User: The target is GraR, a response regulator protein from Bacillales, and the chain shown may be only one domain of it. My starting binder is an 87-residue minibinder.
Target sequence: MEMNIFVVEDDDALFAALKTGLESWSFKVTRPDNFDEVMRSFTEQQPQLVIMDVVLPKYDGFYWCREIRAVSEVPIIFLSSRDHPMDMVMAMNMGADDYVQKPFHTEVLYSKIQAILRRTYAYGKDKPNIVEWNGALIDIKRGVIRREGKEVDLTKNEFFMLTLLVESNNKIISRHDLMRKLWEDEQFVNDNTLTANITRLRQKLEEIGLSEAIVTKKGLGYMAISL
Starting binder sequence: NELEEEVEGYADTLDQFKDYIKETIAKIKKLAEKIKNGSEGDEDYEDNKKLFNHHVDMLVLMIKDYKLYYIDYIDLKKELEELKAAQ

A model of the two together, with the target as the first chain:
């Protein structure tokens, strides 16, 4: 199956470089035909992953990320400049799955895309279908968590992080190890990305009364616990 | 040590939030002037209103995150001070 990568980038030179690189890896690469109406192209194309530049004409990438998240859990990777280091934190607050700082080597972006696509769309038949944790039911194949009649929508990365922590219940996972497993190559992520993911996961678990079940072991890492 | 690096990381994060908040406020002020000086018949009036509301929403989220990071920073600083005092 050919994966469609939707690239929201108005710089023609950067888009051409991304298109050439990603197509050499057998991706279909598209972009909006009108940056005032990104959602129309998004809805028509139904992509498997979005690459989103923060700086765009008129409406920034954060605006479009919020618009996409109102209707979709598709993986989103932001492209950010090093002049605005907090763009990553804001991207994660808007529901993005990762970011890449410009200038970047295309192999770095490709590696992140492959890791996210594999986690999001890979066939996962080695794991149980349902895991019980603190009175919640985690459906591994459907990617949902339910507790006391409430269901929580998690992004693909948030859900993956939850399952990693729960698989190691009552054991500390260092920040280093968690980043490595979450992104498969720790050299492509930083602590701000992990912190944002933990913060978002806790906020969503609070909706079902489980924010306290993910603890920070200061200076050591994180641990899912049995309440 | 690792705790010192965590404290420094949070301090850097808080400084970056402050800069980001300043920039967002500047965008809001600029858009407010465009809206004040424009009218519903102007080409970009409705877009300026959408952008204004967007950046206000962003500012609220930035301030919320700043407060959370600040609390974590203070807690980490206290733990570092206790560790140093125990040596």
């Amino acid at each position: 199956m050919e994966m469609n990568i939707f690239v929201v980038e108005d710089d023609d030179a950067l888009f051409a470089a991304l298109k050439t690189g990603l197509e050499s890896w057998s991706f279909k690469v598209t972009r909006p035909d009108n940056f005032d109406e990104v959602m129309r192209s998004f809805t028509e194309q139904q992509p498997q992953l979005v690459i989103m530049d923060v700086v765009l004409p008129k409406y920034d990438g954060f605006y479009w990320c919020r618009e996409i998240r109102a209707v979709s859990e598709v993986p989103i990777i932001f492209l950010s400049s090093r002049d605005h280091p907090m763009d990553m934190v804001m991207a994660m607050n808007m529901g993005a799955d990762d970011y890449v700082q410009k200038p970047f080597h295309t192999e770095v972006l490709y590696s992140k895309i492959q890791a996210i696509l594999r986690r999001t769309y890979a066939y996962g038949k080695d794991k149980p279908n349902i895991v019980e944790w603190n009175g919640a039911l985690i459906d591994i194949k459907r990617g949902v968590i339910r507790r006391e009649g409430k269901e929580v929508d998690l992004t693909k990365n948030e859900f993956f992080m939850l399952t990693l922590l729960v698989e190691s219940n009552n054991k500390i996972i260092s920040r280093h190890d968690l980043m490595r497993k979450l992104w498969e190559d720790e050299q492509f992520v930083n602590d701000n990305t992990l912190t944002a993911n933990i913060t978002r996961l806790r906020q969503k678990l609070e909706e079902i009364g489980l924010s306290e079940a993910i603890v920070t072991k200061k200076g050591l890492g994180y641990m899912a616990i049995s309440l | 040590n690792e705790l010192e690096e965590e404290v420094e990381g949070y301090a850097d994060t808080l400084d970056q939030f402050k800069d980001y908040i300043k920039e967002t406020i500047a965008k809001i002020k600029k858009l407010a002037e465009k809206i004040k000086n424009g009218s519903e018949g102007d080409e970009d009036y409705e877009d300026n209103k959408k952008l204004f509301n967007h950046h206000v929403d962003m500012l609220v989220l930035m301030i919320k995150d700043y407060k959370l990071y600040y609390i974590d920073y203070i807690d980490l600083k206290k733990e570092l001070e206790e560790l140093k005092a125990a040596q």
Which part of the target does it engage?

Advisor: Two binder helices cover a patch with three parts: a polar stretch at Lys58, Tyr59 and Asp60; a helical surface with Phe62, Tyr63, Arg66, Met90 and Met94; and an edge around His84 to Asp87. Asn93 and Asn192 lie nearby. Both the structures and the binding outcomes discussed here are computed from modelled interfaces, not measured.

User: Is the Glu2Leu, Glu6Gln, Lys50Tyr mutant a gain-of-affinity variant?

Advisor: No, it is predicted to reduce affinity, by a large margin. In the working design, helix 1 residue Glu2 has no steady contact and Glu6 only grazes the target's Arg175, Lys218 and Gly219, while Lys50 on helix 2 packs against target Tyr59. The mutant gives no reliable placement, so its new contacts can't be read, and the three substitutions can't be separated. The working design stays as it is.

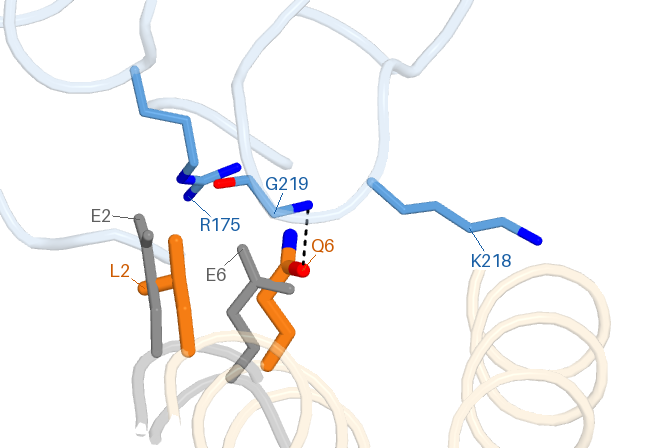
Glu6Gln and Glu2Leu, old side chains gray and new ones orange, near target Arg175, Lys218 and Gly219 in blue. Throughout, dashed lines are the polar contacts of just the one model drawn; only those that persist from model to model count as bonds in the text.

User: Does combining Leu51Phe, His54Asn and Met58Ile compromise recognition of the target?

Advisor: Yes, recognition is predicted to be badly compromised. All three sit on helix 2. Before the change, Leu51 packs on target Lys58 and Tyr59, His54 hydrogen-bonds to Asp60 and packs on Phe62 and Tyr63, and Met58 fills in against Phe62, Met90 and Met94. Afterwards the model finds no dependable pose. Any of the three could be responsible, and the working design is kept.

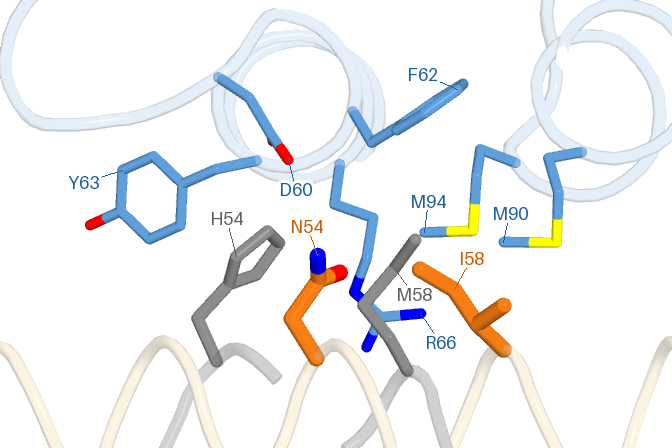
His54Asn and Met58Ile, near target Asp60, Phe62, Tyr63, Arg66, Met90 and Met94.

User: Tell me plainly whether Leu51Tyr, Leu61His and Asp65Ser together help or harm binding.

Advisor: They harm it, according to the prediction. On helix 2, Tyr51 still packs on target Tyr59 and gains a hydrogen bond to the backbone of Asp60, and Ser65 keeps the bond to Asn93 that Asp65 makes. His61, however, touches only Met94, where Leu61 packs on both Met90 and Met94. A more polar side chain there may suit the methionines less well, but the pose also shifts, so the blame stays shared. The working design is unchanged.

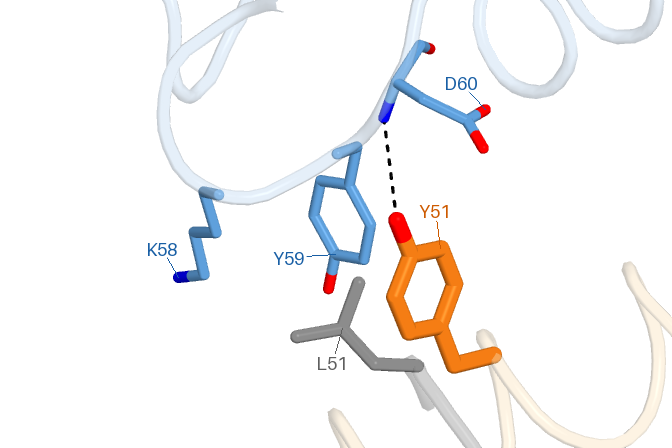
Leu51Tyr, near target Lys58, Tyr59 and Asp60.

User: Is binding gained or reduced with Gln16Met?

Advisor: Neither; it is predicted to stay about the same. Gln16, on helix 1, packs on target Pro85 and Met86, and Met16 keeps only the Pro85 contact. Thr13 also loses Met86, and Leu51 loses Lys58. These small losses carry no visible cost, and the contacts don't show what offsets them. The substitution is not carried forward.

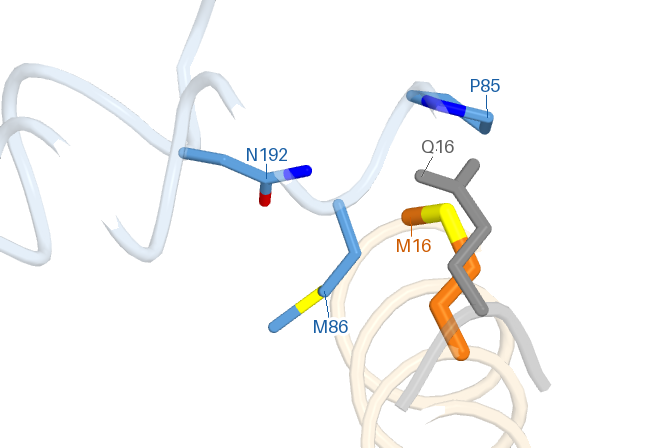
Gln16Met, near target Pro85, Met86 and Asn192.

User: I'm planning to introduce Tyr20Met. What happens to binding?

Advisor: Binding is predicted to decrease. Tyr20 on helix 1 packs on target His84, Met86 and Met90 and hydrogen-bonds to Asp87. Met20 reaches only Met86. As this is a single substitution, the loss belongs to it: methionine is greasy enough for Met86 but has neither the aromatic ring nor the hydroxyl, which probably explains the drop. Tyr20 stays.

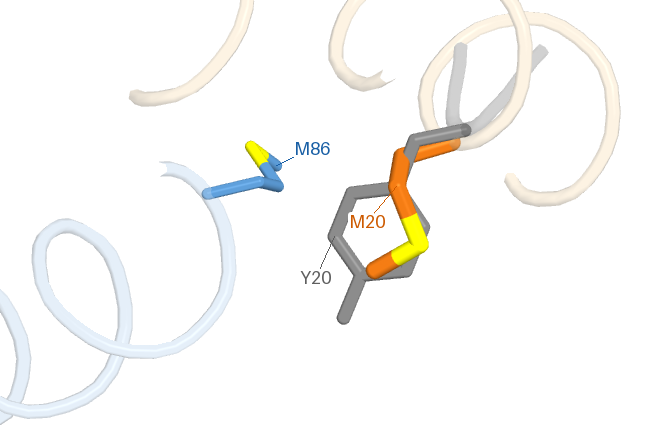
Tyr20Met, with the old binder laid onto the new pose, near target Met86.

User: My supervisor asked me to check this, so I would be grateful for your help: is the Tyr20Phe, Asp57Glu, Leu61Arg version a better binder than the working design?

Advisor: No, it is predicted to be a poorer binder. Phe20 still packs on target Met86 and Met90 but loses the hydrogen bond to Asp87. On helix 2, Glu57 preserves the salt bridge to Arg66. Arg61 hydrogen-bonds to the backbone of Asn93, yet it drops the Met90 contact and sits near Arg200, a like charge. The lost bond and the misplaced charge are both plausible causes, and the trio doesn't separate them. The working design stands.

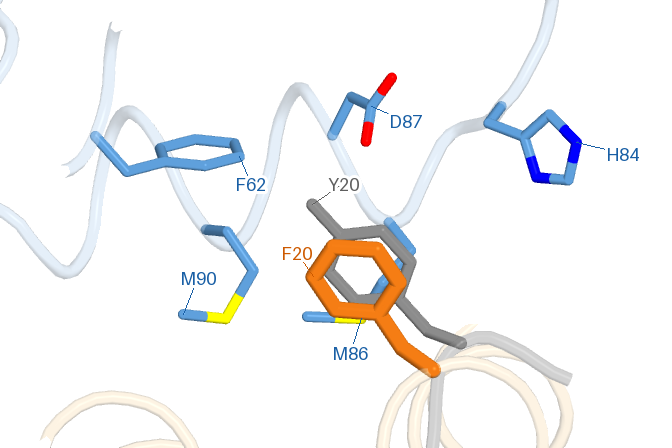
Tyr20Phe, near target Phe62, His84, Met86, Asp87 and Met90.

User: Is Glu2Leu with His54Ser and Met62Trp a gain-of-affinity combination?

Advisor: No, affinity is predicted to fall sharply. Glu2 has no steady contact to lose, whereas His54 holds Asp60, Phe62 and Tyr63 of the target, and Met62 on helix 2 packs on Met90. No trustworthy pose comes back. Serine is too small to replace histidine's ring, and tryptophan is much bulkier than methionine, so either could contribute. None of the three is kept.

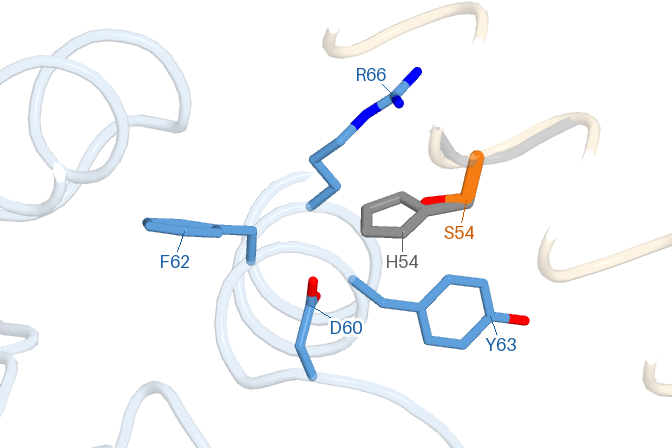
His54Ser, with the mutant laid onto the earlier pose, near target Asp60, Phe62, Tyr63 and Arg66.

User: Does the Asp47Ile, His54Lys, Met58Tyr mutant compromise recognition?

Advisor: Yes, severely, by the prediction. Asp47, near the start of helix 2, forms a salt bridge with target Lys58 and a hydrogen bond to Tyr59. Isoleucine can make neither through its side chain. His54 and Met58 change at the same time, and the model again fails to settle on an interface, so the damage can't be assigned. The working design remains.

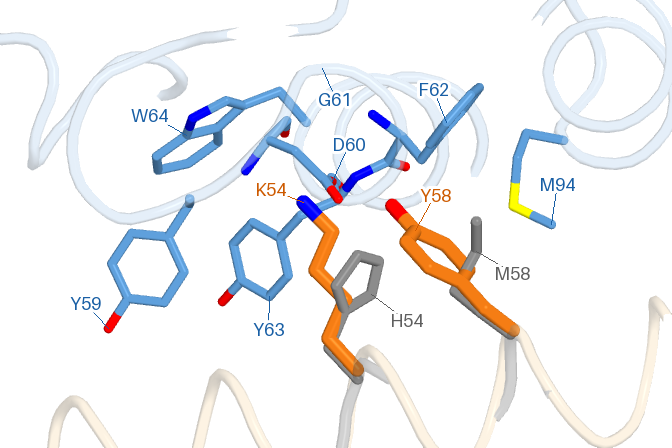
Met58Tyr and His54Lys, with the mutant laid onto the earlier pose, near target Asp60, Phe62, Tyr63 and Met94.

User: Tell me plainly whether Leu76Arg helps or harms the binder.

Advisor: Neither, really; predicted binding is about level. Residue 76 lies far along helix 2 and has no steady target contact as leucine or as arginine. The pose shifts and Thr13 loses its packing on Met86, without a clear penalty. A side chain outside the interface probably has little direct influence. Leu76 is retained.

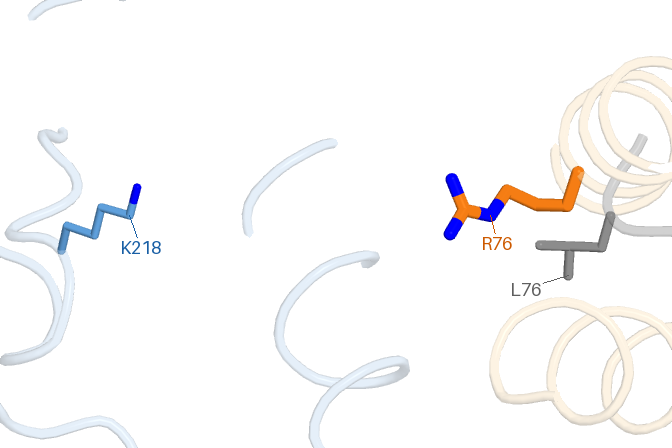
Leu76Arg, near target Lys218.

User: Is binding gained or reduced with His54Asn alone?

Advisor: Reduced, and heavily, in the prediction. This mutant isolates position 54: one substitution is enough to lose the confident pose. Asparagine is polar but lacks histidine's aromatic ring, so it probably can't both bond to target Asp60 and pack on Phe62 and Tyr63 as His54 does. His54 stays in the working design.

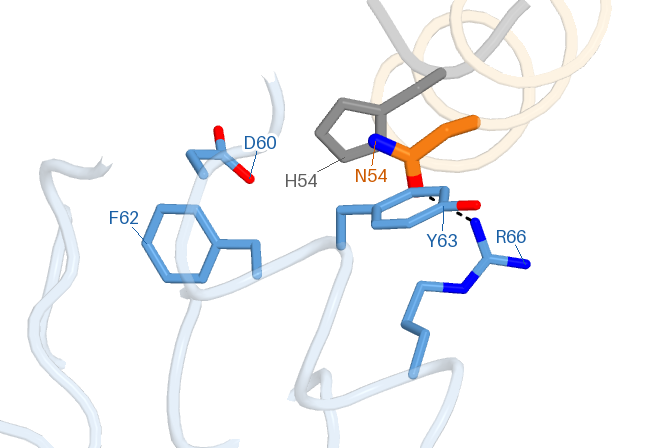
His54Asn, near target Asp60, Phe62, Tyr63 and Arg66.

User: I'm planning to introduce His54Leu, Met58Phe and Glu79Gln. What happens to binding?

Advisor: It is predicted to decrease greatly, again with no reliable pose. Leu54 offers grease for Phe62 and Tyr63 but can't hydrogen-bond to Asp60 through its side chain, which may be the main problem. Phe58 replaces a flexible methionine that touches Phe62, Met90 and Met94, so it may contribute too. Glu79, on helix 2, has no steady contact beforehand. The working design doesn't change.

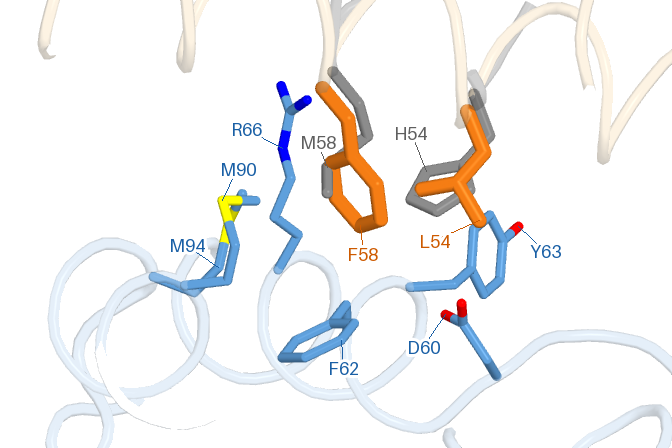
Met58Phe and His54Leu, near target Asp60, Phe62, Tyr63, Arg66, Met90 and Met94.

User: My supervisor wants this one checked as well: is the Gln16Ala version a better binder than the working design?

Advisor: No, the two are predicted to be on par. Ala16 keeps a contact with target Met86 but gives up Pro85, and Thr13 loses Met86. With Gln16Met also neutral, this edge of helix 1 seems to tolerate side chains of different size and polarity. Gln16 remains for now.

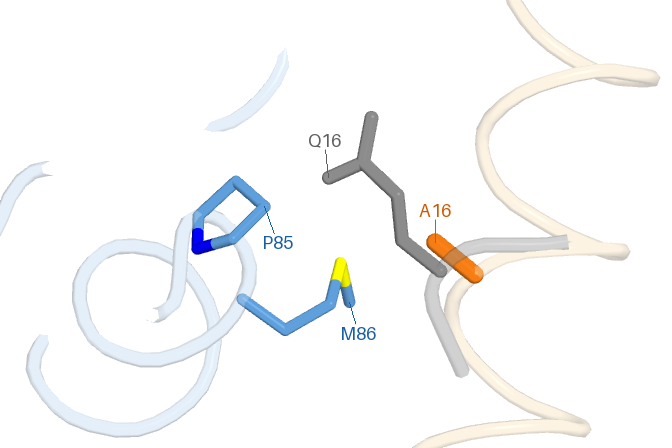
Gln16Ala, near target Pro85 and Met86.

User: Is Asp65Asn a gain-of-affinity substitution?

Advisor: Yes, affinity is predicted to improve. On helix 2, Asn65 keeps the hydrogen bond to target Asn93 while shedding a negative charge. Leu61 now also packs on Asn93, and Tyr69 gains packing and a hydrogen bond with Asn192. Those extra contacts may account for the gain, though why the swap brings them isn't clear. Asn65 is carried forward into the new working design.

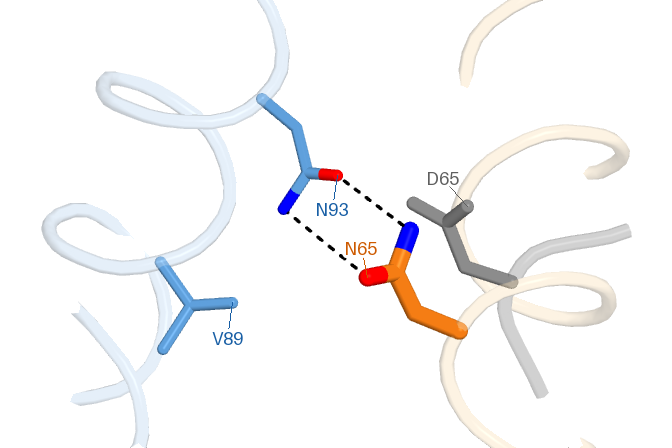
Asp65Asn, near target Val89 and Asn93.

User: Does adding Gln16Ser, Ile25Lys and Met62Glu compromise recognition?

Advisor: No, recognition is predicted to improve again. Ser16 packs on target Pro85, Lys25 on helix 1 has no steady contact, and Glu62 touches Met86 as well as Met90, where Met62 reaches only Met90. Phe17 gains Pro85 and Asn65 gains Val89, while Tyr20 loses Met90 and Asp47 loses its packing on Lys58. The contacts don't show which substitution matters most. All three join Asn65 in the working design.

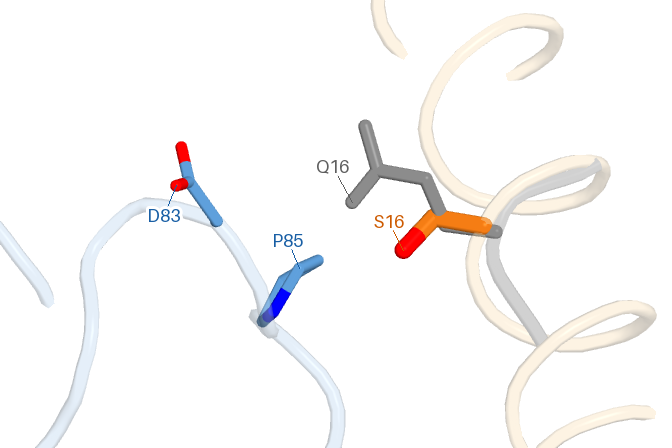
Gln16Ser, with the old binder laid onto the new pose, near target Asp83 and Pro85.

User: Tell me plainly whether Glu43Lys helps or harms.

Advisor: Neither; predicted binding is about the same. Glu43 sits in the loop before helix 2 without a steady contact. Lys43 comes close to target Lys58, a like charge, while Asp47 regains its packing on that same lysine. Mild repulsion may cancel the small gain. Glu43 is kept.

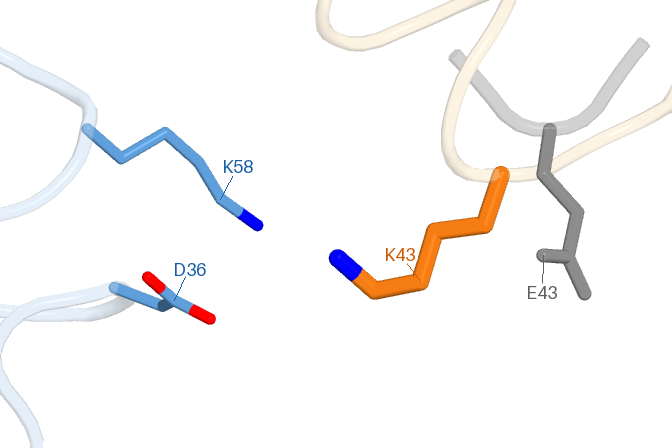
Glu43Lys, near target Asp36 and Lys58.

User: Is binding gained or reduced with Glu5Asp, Lys18Ala and Leu31His?

Advisor: Neither; it is predicted to stay level. All three lie on helix 1, and none has a steady target contact before or after, which probably explains the flat result. Asp47 regains packing on Lys58, with no clear benefit. The working design is unchanged.

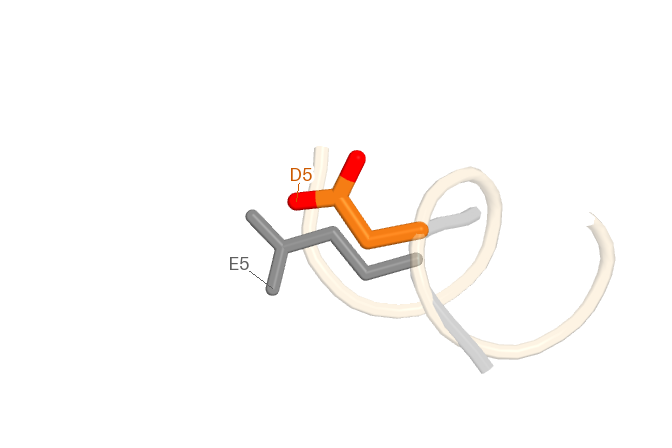
Glu5Asp, with the old binder laid onto the new pose and no target residue close enough to draw.

User: I'm planning to introduce Leu51Ala, Asp57Ile and Lys64Met. What happens to binding?

Advisor: Binding is predicted to drop sharply. Ala51 only brushes target Tyr59, where Leu51 packs on Lys58 and Tyr59. Ile57 still lies against Arg66 but can't form the salt bridge that Asp57 makes. Met64 adds just a faint touch on Asn93. Lost packing and lost charge pairing are both likely contributors, but they can't be separated here. None of these is adopted.

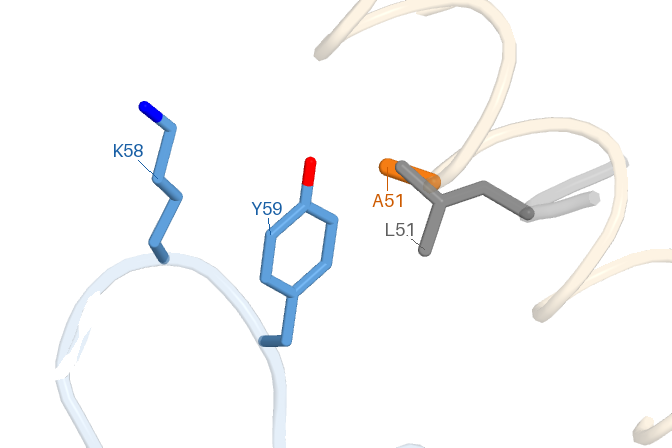
Leu51Ala, near target Lys58 and Tyr59.

User: So which design is the best overall?

Advisor: The one carrying Gln16Ser, Ile25Lys, Met62Glu and Asp65Asn. It is predicted to bind far better than the starting binder, with a confident modelled interface.
Final binder sequence: NELEEEVEGYADTLDSFKDYIKETKAKIKKLAEKIKNGSEGDEDYEDNKKLFNHHVDMLVLEIKNYKLYYIDYIDLKKELEELKAAQ

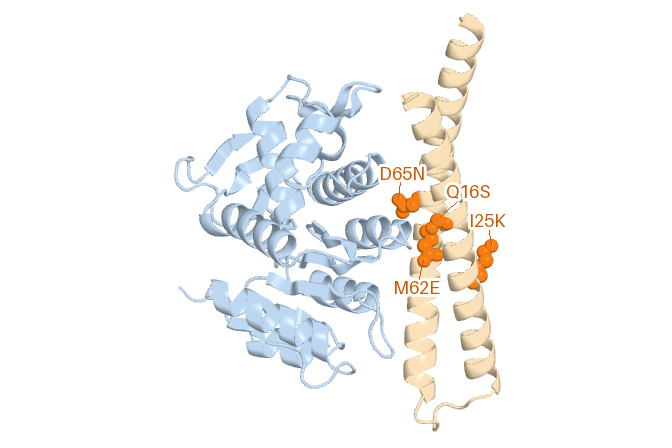
The whole final complex, target pale blue and binder pale orange, with the side chains that differ from the start as orange spheres.

User: What does this target want from a binder?

Advisor: The predictions favor histidine at 54, the clearest requirement: it pairs with target Asp60 and packs on Phe62 and Tyr63. Asparagine alone fails there, and serine, lysine and leucine fail in combinations. They also favor tyrosine at 20, with a ring for Met86 and a hydrogen bond to Asp87; methionine alone is worse, and phenylalanine is worse in company.

Around these, keep acids at 47 and 57 to pair with Lys58 and Arg66, and greasy side chains at 51, 58 and 61 for Tyr59, Phe62 and the methionines. That advice is more tentative, since changes there were only tried in groups, and glutamate at 57 does keep its salt bridge. At 65, asparagine is favored over aspartate. Glutamate at 62 comes with a gain, but only as part of a trio. Position 16 is forgiving, at least for methionine and alanine.

What to avoid is trading away the polar half or the packing half of a residue that does both, and placing a positive charge near Arg200. One loose end remains: the final binder's Asp72 sits close to target Asp191, a like charge that may be worth relieving.